# Nanobody variants against a DUF1844 domain-containing protein

The target is a DUF1844 domain-containing protein from a Planctomycetota bacterium.

Target sequence: MSDTVPPATFLNFLSGLASQALMQFGEIPSPITGERAVNPAYARYTVQLLEVLAQKTAGNRSPEEETYLMAMLTDLRSRLELLPPAERP

Starting nanobody, numbered sequentially along the chain: QVQLQESGGGLVQAGGSLRLSCAASGSSGRIYAMGWYRQAPGKQRELVAHSYVFGLTIYADSVKGRFTISRDNAKNTVYLQMNSLKPEDTAVYYCNAKALTSGGEEVEYWGQGTQVTVSS

Predicted starting complex, target first:
């Protein structure tokens, strides 16, 4: 069967962003190079995007969406605390 | 371009078990969910189980407690342990992966399917 387009759901959208963050934290290889690398500035940005989405959708999430979003944010926030500062003088 | 390779299907007696495997290869994208759908003759394709990054799993009500999905993110491989099989589980089982392409586009990949037949 040929490729299809997945359903446009909040879970699928969040999962795409979360996988991007994991790649930027070095947890998933780049799909282009096959190698792992840490990209602190982009990792911070992607987690910040997830935080904005959490804020903008507060009170409008299903129980599954709520549980999943909180689990990913809890994990990603802890990873952020281990990163070096993004800016250098 | 991603290719999905399924294995583990076959004929089994009711009450028996099978374990399906599906590996993704040729990955030029970021797979964020993998799982299984099934289609019996004359019926629509239906979700069986899906596993997302960060641990969310979704099961069809008809398989809860009998089927267990697991995922090896490092190998882009998903497994379906099917226990207490019933004749109603007879279907072609399709591996499915949801991913972002290297260009950031959403895409869904499908395997060719593996037959599971449960005899009484």
């Amino acid at each position: 069967m040929s490729d299809t387009v997945p359903p446009a759901t909040f879970l699928n959208f969040l999962s795409g962003l979360a996988s991007q963050a994991l790649m930027q934290f070095g947890e998933i290889p780049s799909p282009i190079t096959g190698e792992r690398a840490v990209n602190p500035a982009y990792a911070r940005y992607t987690v910040q995007l997830l935080e904005v989405l959490a804020q903008k959708t507060a009170g409008n999430r299903s129980p599954e969406e709520e549980t999943y979003l909180m689990a990913m944010l809890t994990d990603l926030r802890s990873r952020l605390e281990l990163l070096p500062p993004a800016e250098r003088p | 371009q991603v290719q999905l390779q399924e294995s583990g299907g076959g004929l089994v007696q009711a009450g028996g078990s099978l374990r399906l495997s599906c590996a993704a290869s040729g990955s030029s994208g970021r797979i964020y969910a993998m799982g299984w759908y099934r289609q019996a003759p004359g019926k629509q394709r239906e979700l069986v189980a899906h596993s997302y990054v960060f641990g969310l799993t979704i099961y069809a009500d008809s398989v809860k407690g009998r089927f267990t999905i697991s995922r090896d993110n490092a190998k882009n491989t998903v497994y379906l342990q099917m226990n207490s099989l019933k004749p109603e589980d007879t279907a072609v089982y399709y591996c499915n992966a949801k991913a972002l392409t290297s260009g950031g586009e959403e895409v869904e990949y499908w395997g060719q399917g593996t037959q599971v037949t449960v005899s009484s």

All structures here come from models, and the effects on binding are predicted from those modelled interfaces rather than measured.

## 1. What does Y109M do in CDR3?

Y109M is predicted to weaken binding greatly. The nanobody's Tyr109 rests against Asp3 in the target's N-terminal loop, whereas the methionine variant cannot be placed reliably. A flat ring may support this loop better than a flexible chain. The starting sequence remains the working design.

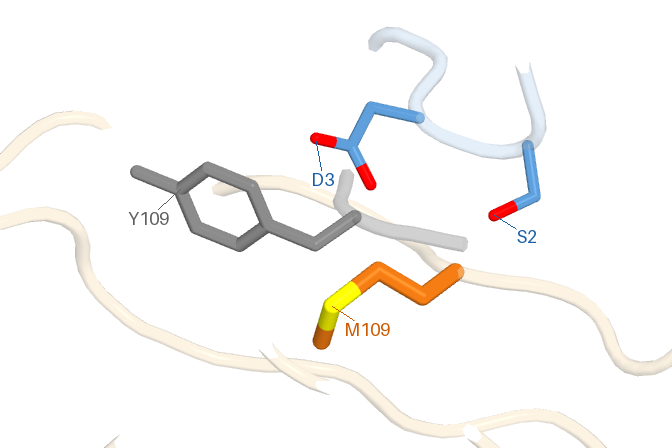
Y109M near target Ser2 and Asp3, with the old side chain gray, the new one orange and target residues blue. Here and below, any dashes link polar atoms that lie close in one sampled model; the text follows the consensus of the predictions, so the two can differ.

## 2. How does Y52D in CDR2 fare?

Predicted binding is far weaker with Y52D. The nanobody's Tyr52 hydrogen-bonds to target Asn12 and lies against Ser15 and Tyr68. The variant has no dependable pose, plausibly because short, charged aspartate cannot span these helical residues. It is dropped.

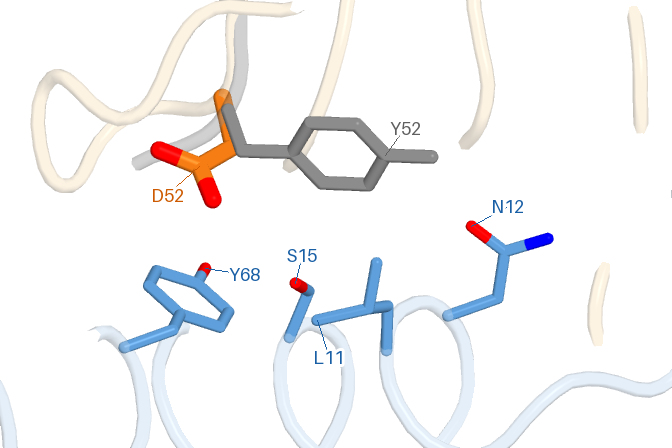
Y52D laid onto the earlier pose, with target Leu11, Asn12, Ser15 and Tyr68.

## 3. What happens with Y52A?

Y52A is predicted to weaken binding severely and is discarded. Its placement is also uncertain. Since alanine carries no charge, the likelier problem in both variants is the loss of tyrosine's ring and hydroxyl, which meet target Tyr68 and Asn12.

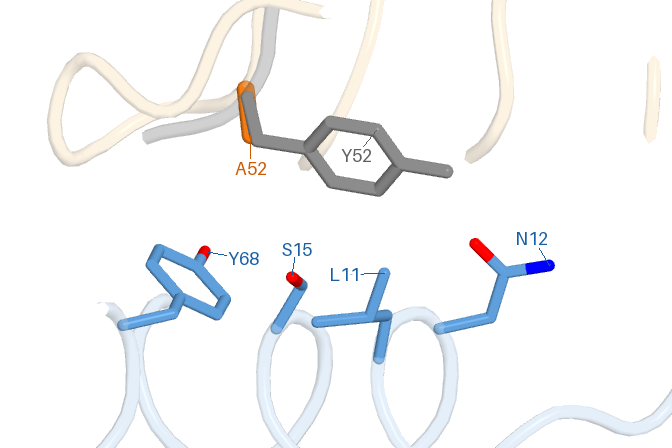
Y52A laid onto the earlier pose, with target Leu11, Asn12, Ser15 and Tyr68.

## 4. How does I58Y affect binding?

A large loss of binding is predicted for I58Y, so isoleucine stays. Ile58 in CDR2 only grazes target Leu11, yet the variant yields no trustworthy pose. Tyrosine may be too bulky, though so faint a contact explains little.

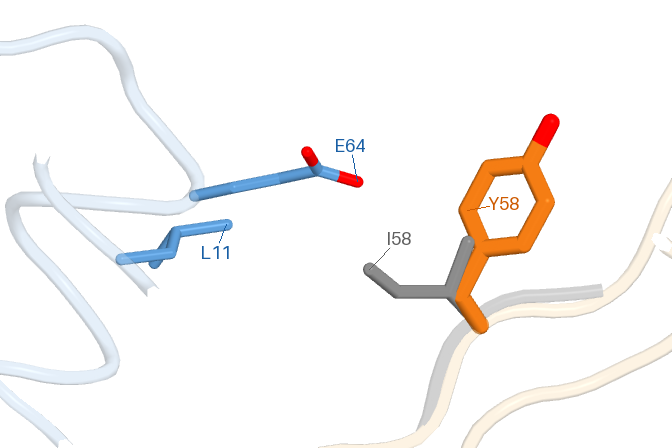
I58Y laid onto the earlier pose, with target Leu11 and Glu64.

## 5. What does G29W+E108R do?

Together, G29W+E108R are predicted to weaken binding sharply, and neither is kept. Gly29 in CDR1 just brushes target Pro31. Glu108 in CDR3 hydrogen-bonds to target Thr4, including backbone to backbone, and touches Pro6. The variant's pose is unresolved, and either the added bulk or the charge reversal could be responsible.

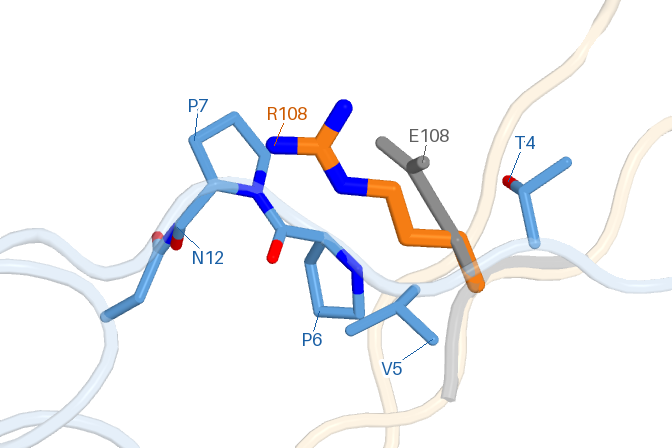
E108R laid onto the earlier pose, with target Thr4, Val5, Pro6, Pro7 and Asn12.

## 6. How does V53I in CDR2 fare?

V53I is predicted to strengthen binding and becomes the working design. The nanobody's Val53 makes a backbone hydrogen bond to target Tyr68; Ile53 instead leans on target Ser19. The extra carbon may fill space beside that helix, outweighing the contacts that binder Arg30 loses with target Met23 and Pro31.

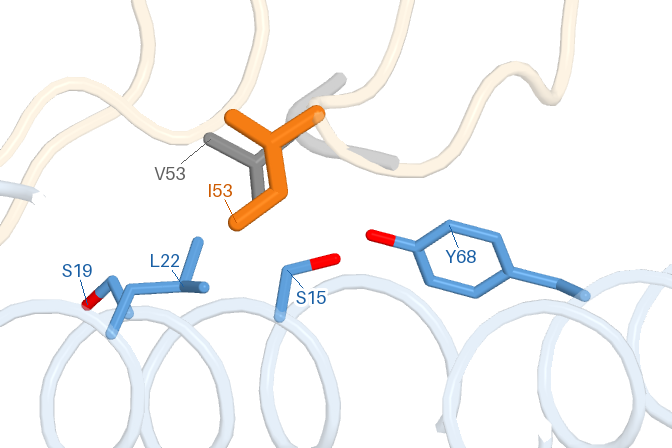
V53I with target Ser15, Ser19, Leu22 and Tyr68.

## 7. What happens with L56V?

Binding is predicted to weaken with L56V, and leucine is retained. Leu56 in CDR2 bridges target Leu11 and Tyr68, while the shorter valine reaches only Tyr68, probably leaving a hydrophobic gap. Binder Phe54 gains target Ala71 but loses Tyr68, and binder Tyr32 and Ile53 part from target Gly16 and Ser19, respectively.

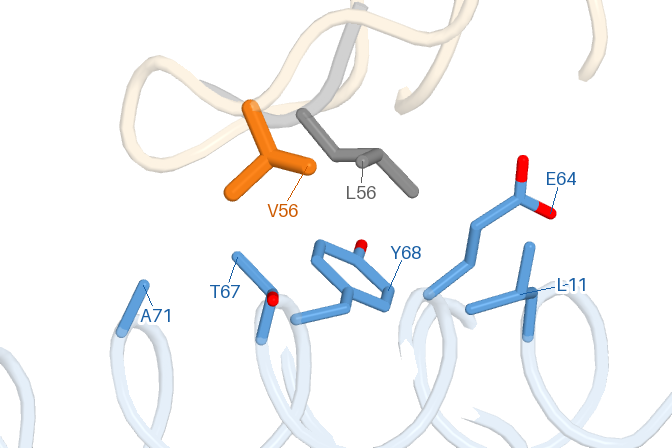
L56V with target Leu11, Glu64, Thr67, Tyr68 and Ala71.

## 8. How does I53M affect binding?

I53M is predicted to strengthen binding and is carried forward. The nanobody's Ile53 touches target Ser19, whereas Met53 reaches Ser15 and Tyr68. A longer, more flexible chain seems to fit better between the helices.

Neighbors shift too. Binder Arg30 gains target Leu22 and a salt bridge with Glu27. Binder Phe54 trades target Leu22 and Leu76 for Ala71, and binder Tyr32 loses target Gly16.

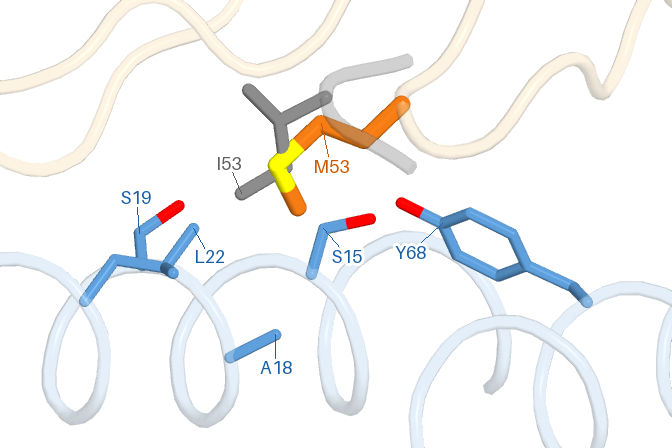
I53M with target Ser15, Ala18, Ser19, Leu22 and Tyr68.

## 9. What does F54Y+E106Q do?

The prediction for F54Y+E106Q is stronger binding, and both join the working design. In CDR2, Tyr54 keeps phenylalanine's contacts with target Tyr68, Ala71, Met72 and Asp75, gives up Ala18 and adds a hydrogen bond to Asp75. In CDR3, Gln106 stays against target Pro6 and hydrogen-bonds to the backbone of Asn12.

Both substitutions supply a hydrogen-bond donor that the old side chain lacks. That may explain the gain, but their shares cannot be separated.

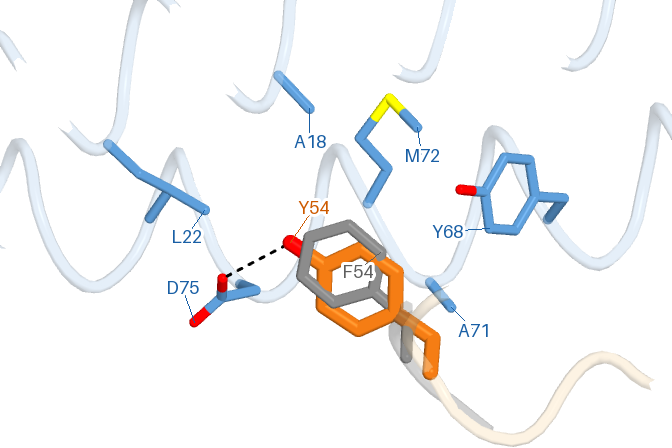
F54Y with target Ala18, Leu22, Tyr68, Ala71, Met72 and Asp75.

## 10. How does Y32S+L100I fare?

Y32S+L100I is predicted to weaken binding greatly and is set aside. Tyr32 in CDR1 covers target Asn12 and Ser15, while serine only skims Ser15 and Ser19. Leu100 in CDR3 lies along target Gly16, Ser19, Gln20 and Met23, while isoleucine keeps only Gly16.

New contacts appear with target Leu11 and Ala18, but the Arg30 salt bridge and Tyr52 hydrogen bond on the binder side disappear. Poorer coverage of the helix is a likely cause, though neither substitution is tested alone.

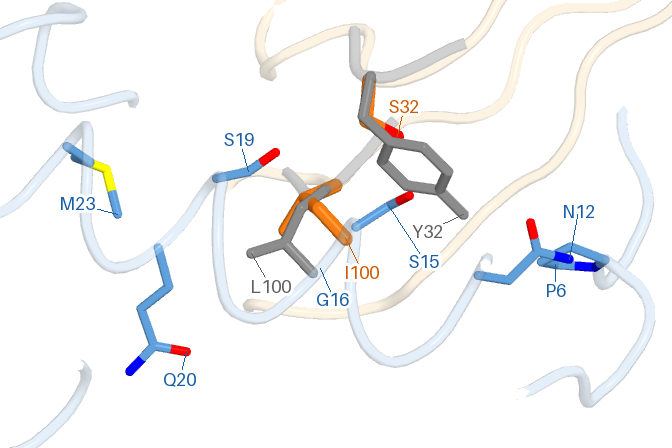
Y32S+L100I with target Pro6, Asn12, Ser15, Gly16, Ser19, Gln20 and Met23.

## 11. What happens with Y54Q?

Y54Q brings a steep predicted drop in binding, so tyrosine stays. The variant cannot be positioned with confidence. Glutamine could still donate a hydrogen bond to target Asp75, which suggests that the ring against Tyr68, Ala71 and Met72 is what it misses.

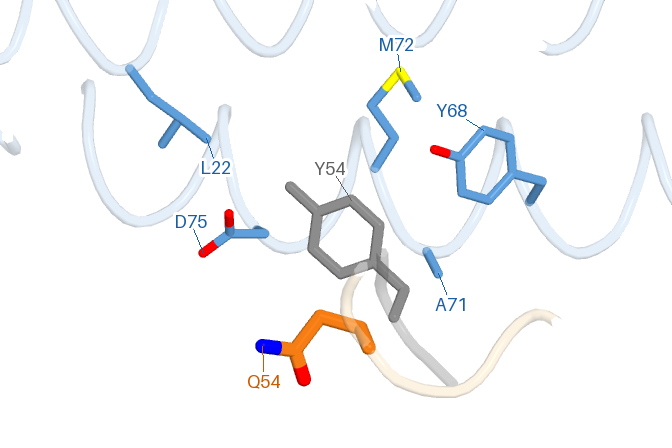
Y54Q laid onto the earlier pose, with target Leu22, Tyr68, Ala71, Met72 and Asp75.

## 12. How does V107F in CDR3 affect binding?

V107F is predicted to weaken binding substantially and is not adopted. The nanobody's Val107 sits against target Asp3, whereas phenylalanine only grazes Thr4 and Pro6. Binder Tyr52 gains target Leu11, but binder Glu108 loses its packing with Thr4 and Arg30 its salt bridge with Glu27. The ring may unsettle the target's N-terminal loop.

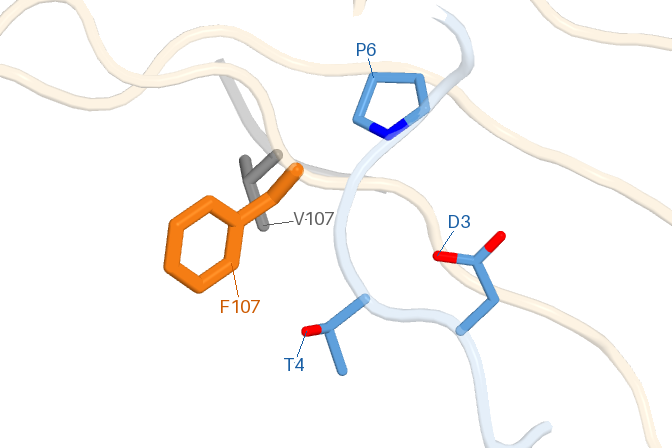
V107F with target Asp3, Thr4 and Pro6.

## 13. What does R30K do in CDR1?

Predicted binding is essentially unchanged by R30K, and the working design keeps arginine. Lysine preserves the contact with target Ser19 and the salt bridge with Glu27, losing only Leu22. A long, positively charged side chain appears to suffice.

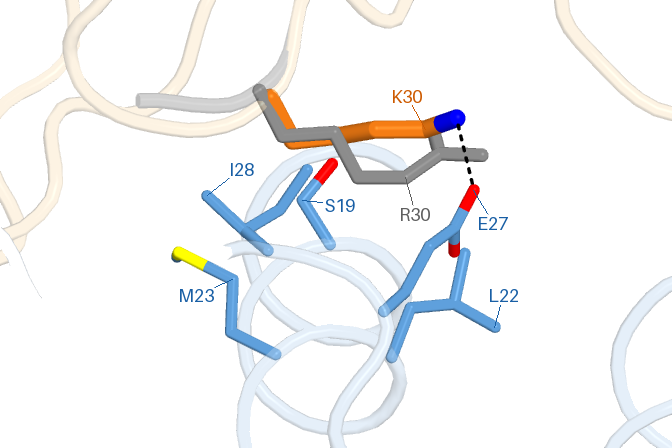
R30K with target Ser19, Leu22, Met23, Glu27 and Ile28.

## 14. How does Y54D fare?

With Y54D, binding is predicted to be much weaker, and the variant is dropped. The nanobody adopts a different pose, in which its Asp54 forms a salt bridge with target Arg77 in place of tyrosine's contacts from Tyr68 to Asp75. Like glutamine, aspartate lacks the ring, and target Asp75 may also repel it.

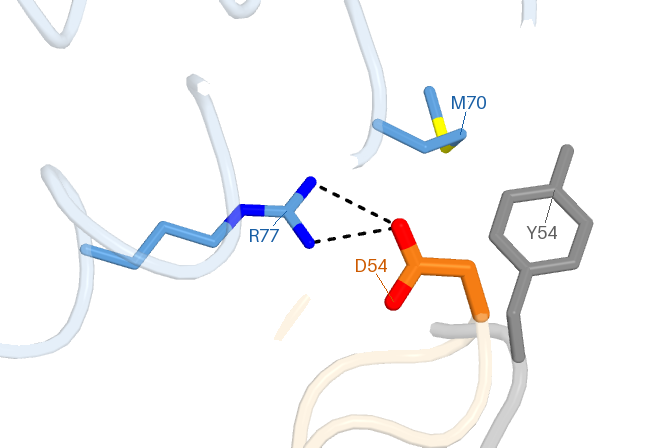
Y54D with the old binder laid onto the new pose, beside target Met70 and Arg77.

## 15. What happens with V107Y?

V107Y is predicted to weaken binding markedly, so valine remains. Tyrosine keeps the contact with target Asp3, and binder Tyr52 gains Leu11. However, binder Leu100 loses target Met23, and binder Glu108 loses its packing with Thr4. Both aromatic variants disturb that Thr4 packing, suggesting that bulk here is the problem.

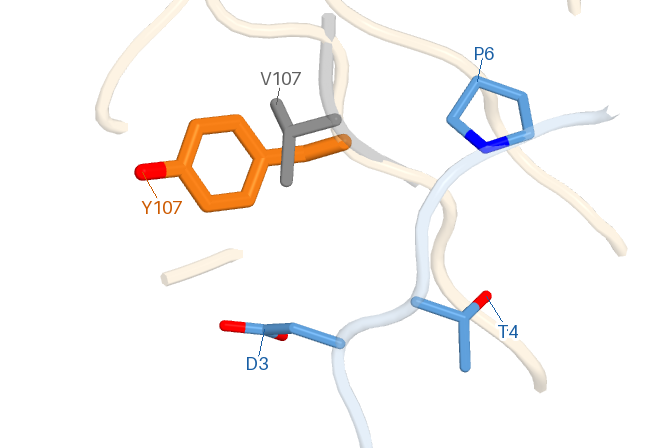
V107Y with target Asp3, Thr4 and Pro6.

## 16. How does T101L in CDR3 affect binding?

T101L leaves predicted binding about the same and is not carried forward. Threonine and leucine alike only brush target Met23, so the position seems peripheral. Binder Tyr52 and Ile58 gain contact with target Leu11, and Ile58 with Glu64, without evident benefit.

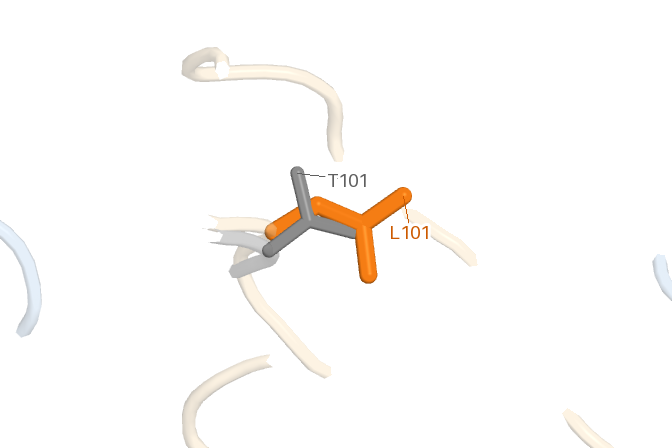
T101L, with no target residue close enough to be drawn.

## Which design comes out best?

The best design carries V53M+F54Y+E106Q. It is predicted to bind far more strongly than the start, with a confidently modelled interface.

Final sequence: QVQLQESGGGLVQAGGSLRLSCAASGSSGRIYAMGWYRQAPGKQRELVAHSYMYGLTIYADSVKGRFTISRDNAKNTVYLQMNSLKPEDTAVYYCNAKALTSGGEQVEYWGQGTQVTVSS

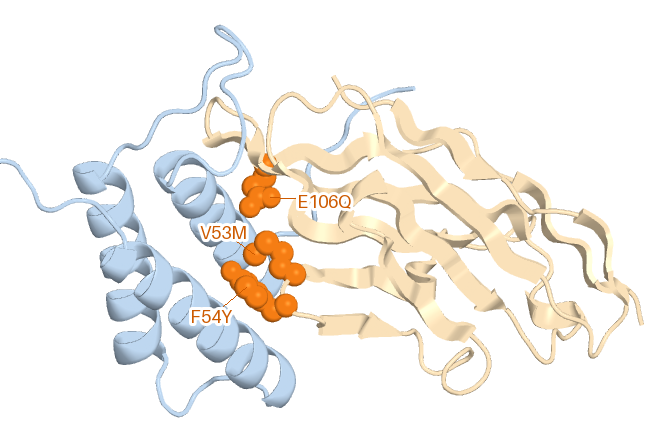
The final complex, with the target pale blue, the nanobody pale orange and side chains that differ from the start as orange spheres.

## What does this target want from a binder?

Around target Tyr68, the predictions favor aromatic and hydrophobic side chains in CDR2: Tyr52 hydrogen-bonding to target Asn12, flexible Met53, a ring at 54 and Leu56 reaching target Leu11. Tyr54 and Gln106, favored as a pair, add hydrogen bonds to target Asp75 and Asn12.

Along the helix from target Asn12 to Met23, the predictions favor keeping binder Tyr32 and Leu100, also tested only together. Arginine or lysine at binder position 30 suits target Glu27. The target's N-terminal loop is met by the binder's compact Val107, hydrogen-bonding Glu108 and aromatic Tyr109.

The predictions argue against removing the rings at binder positions 52, 54 or 109, shortening Leu56, adding rings at 58 or 107, and combining G29W with E108R.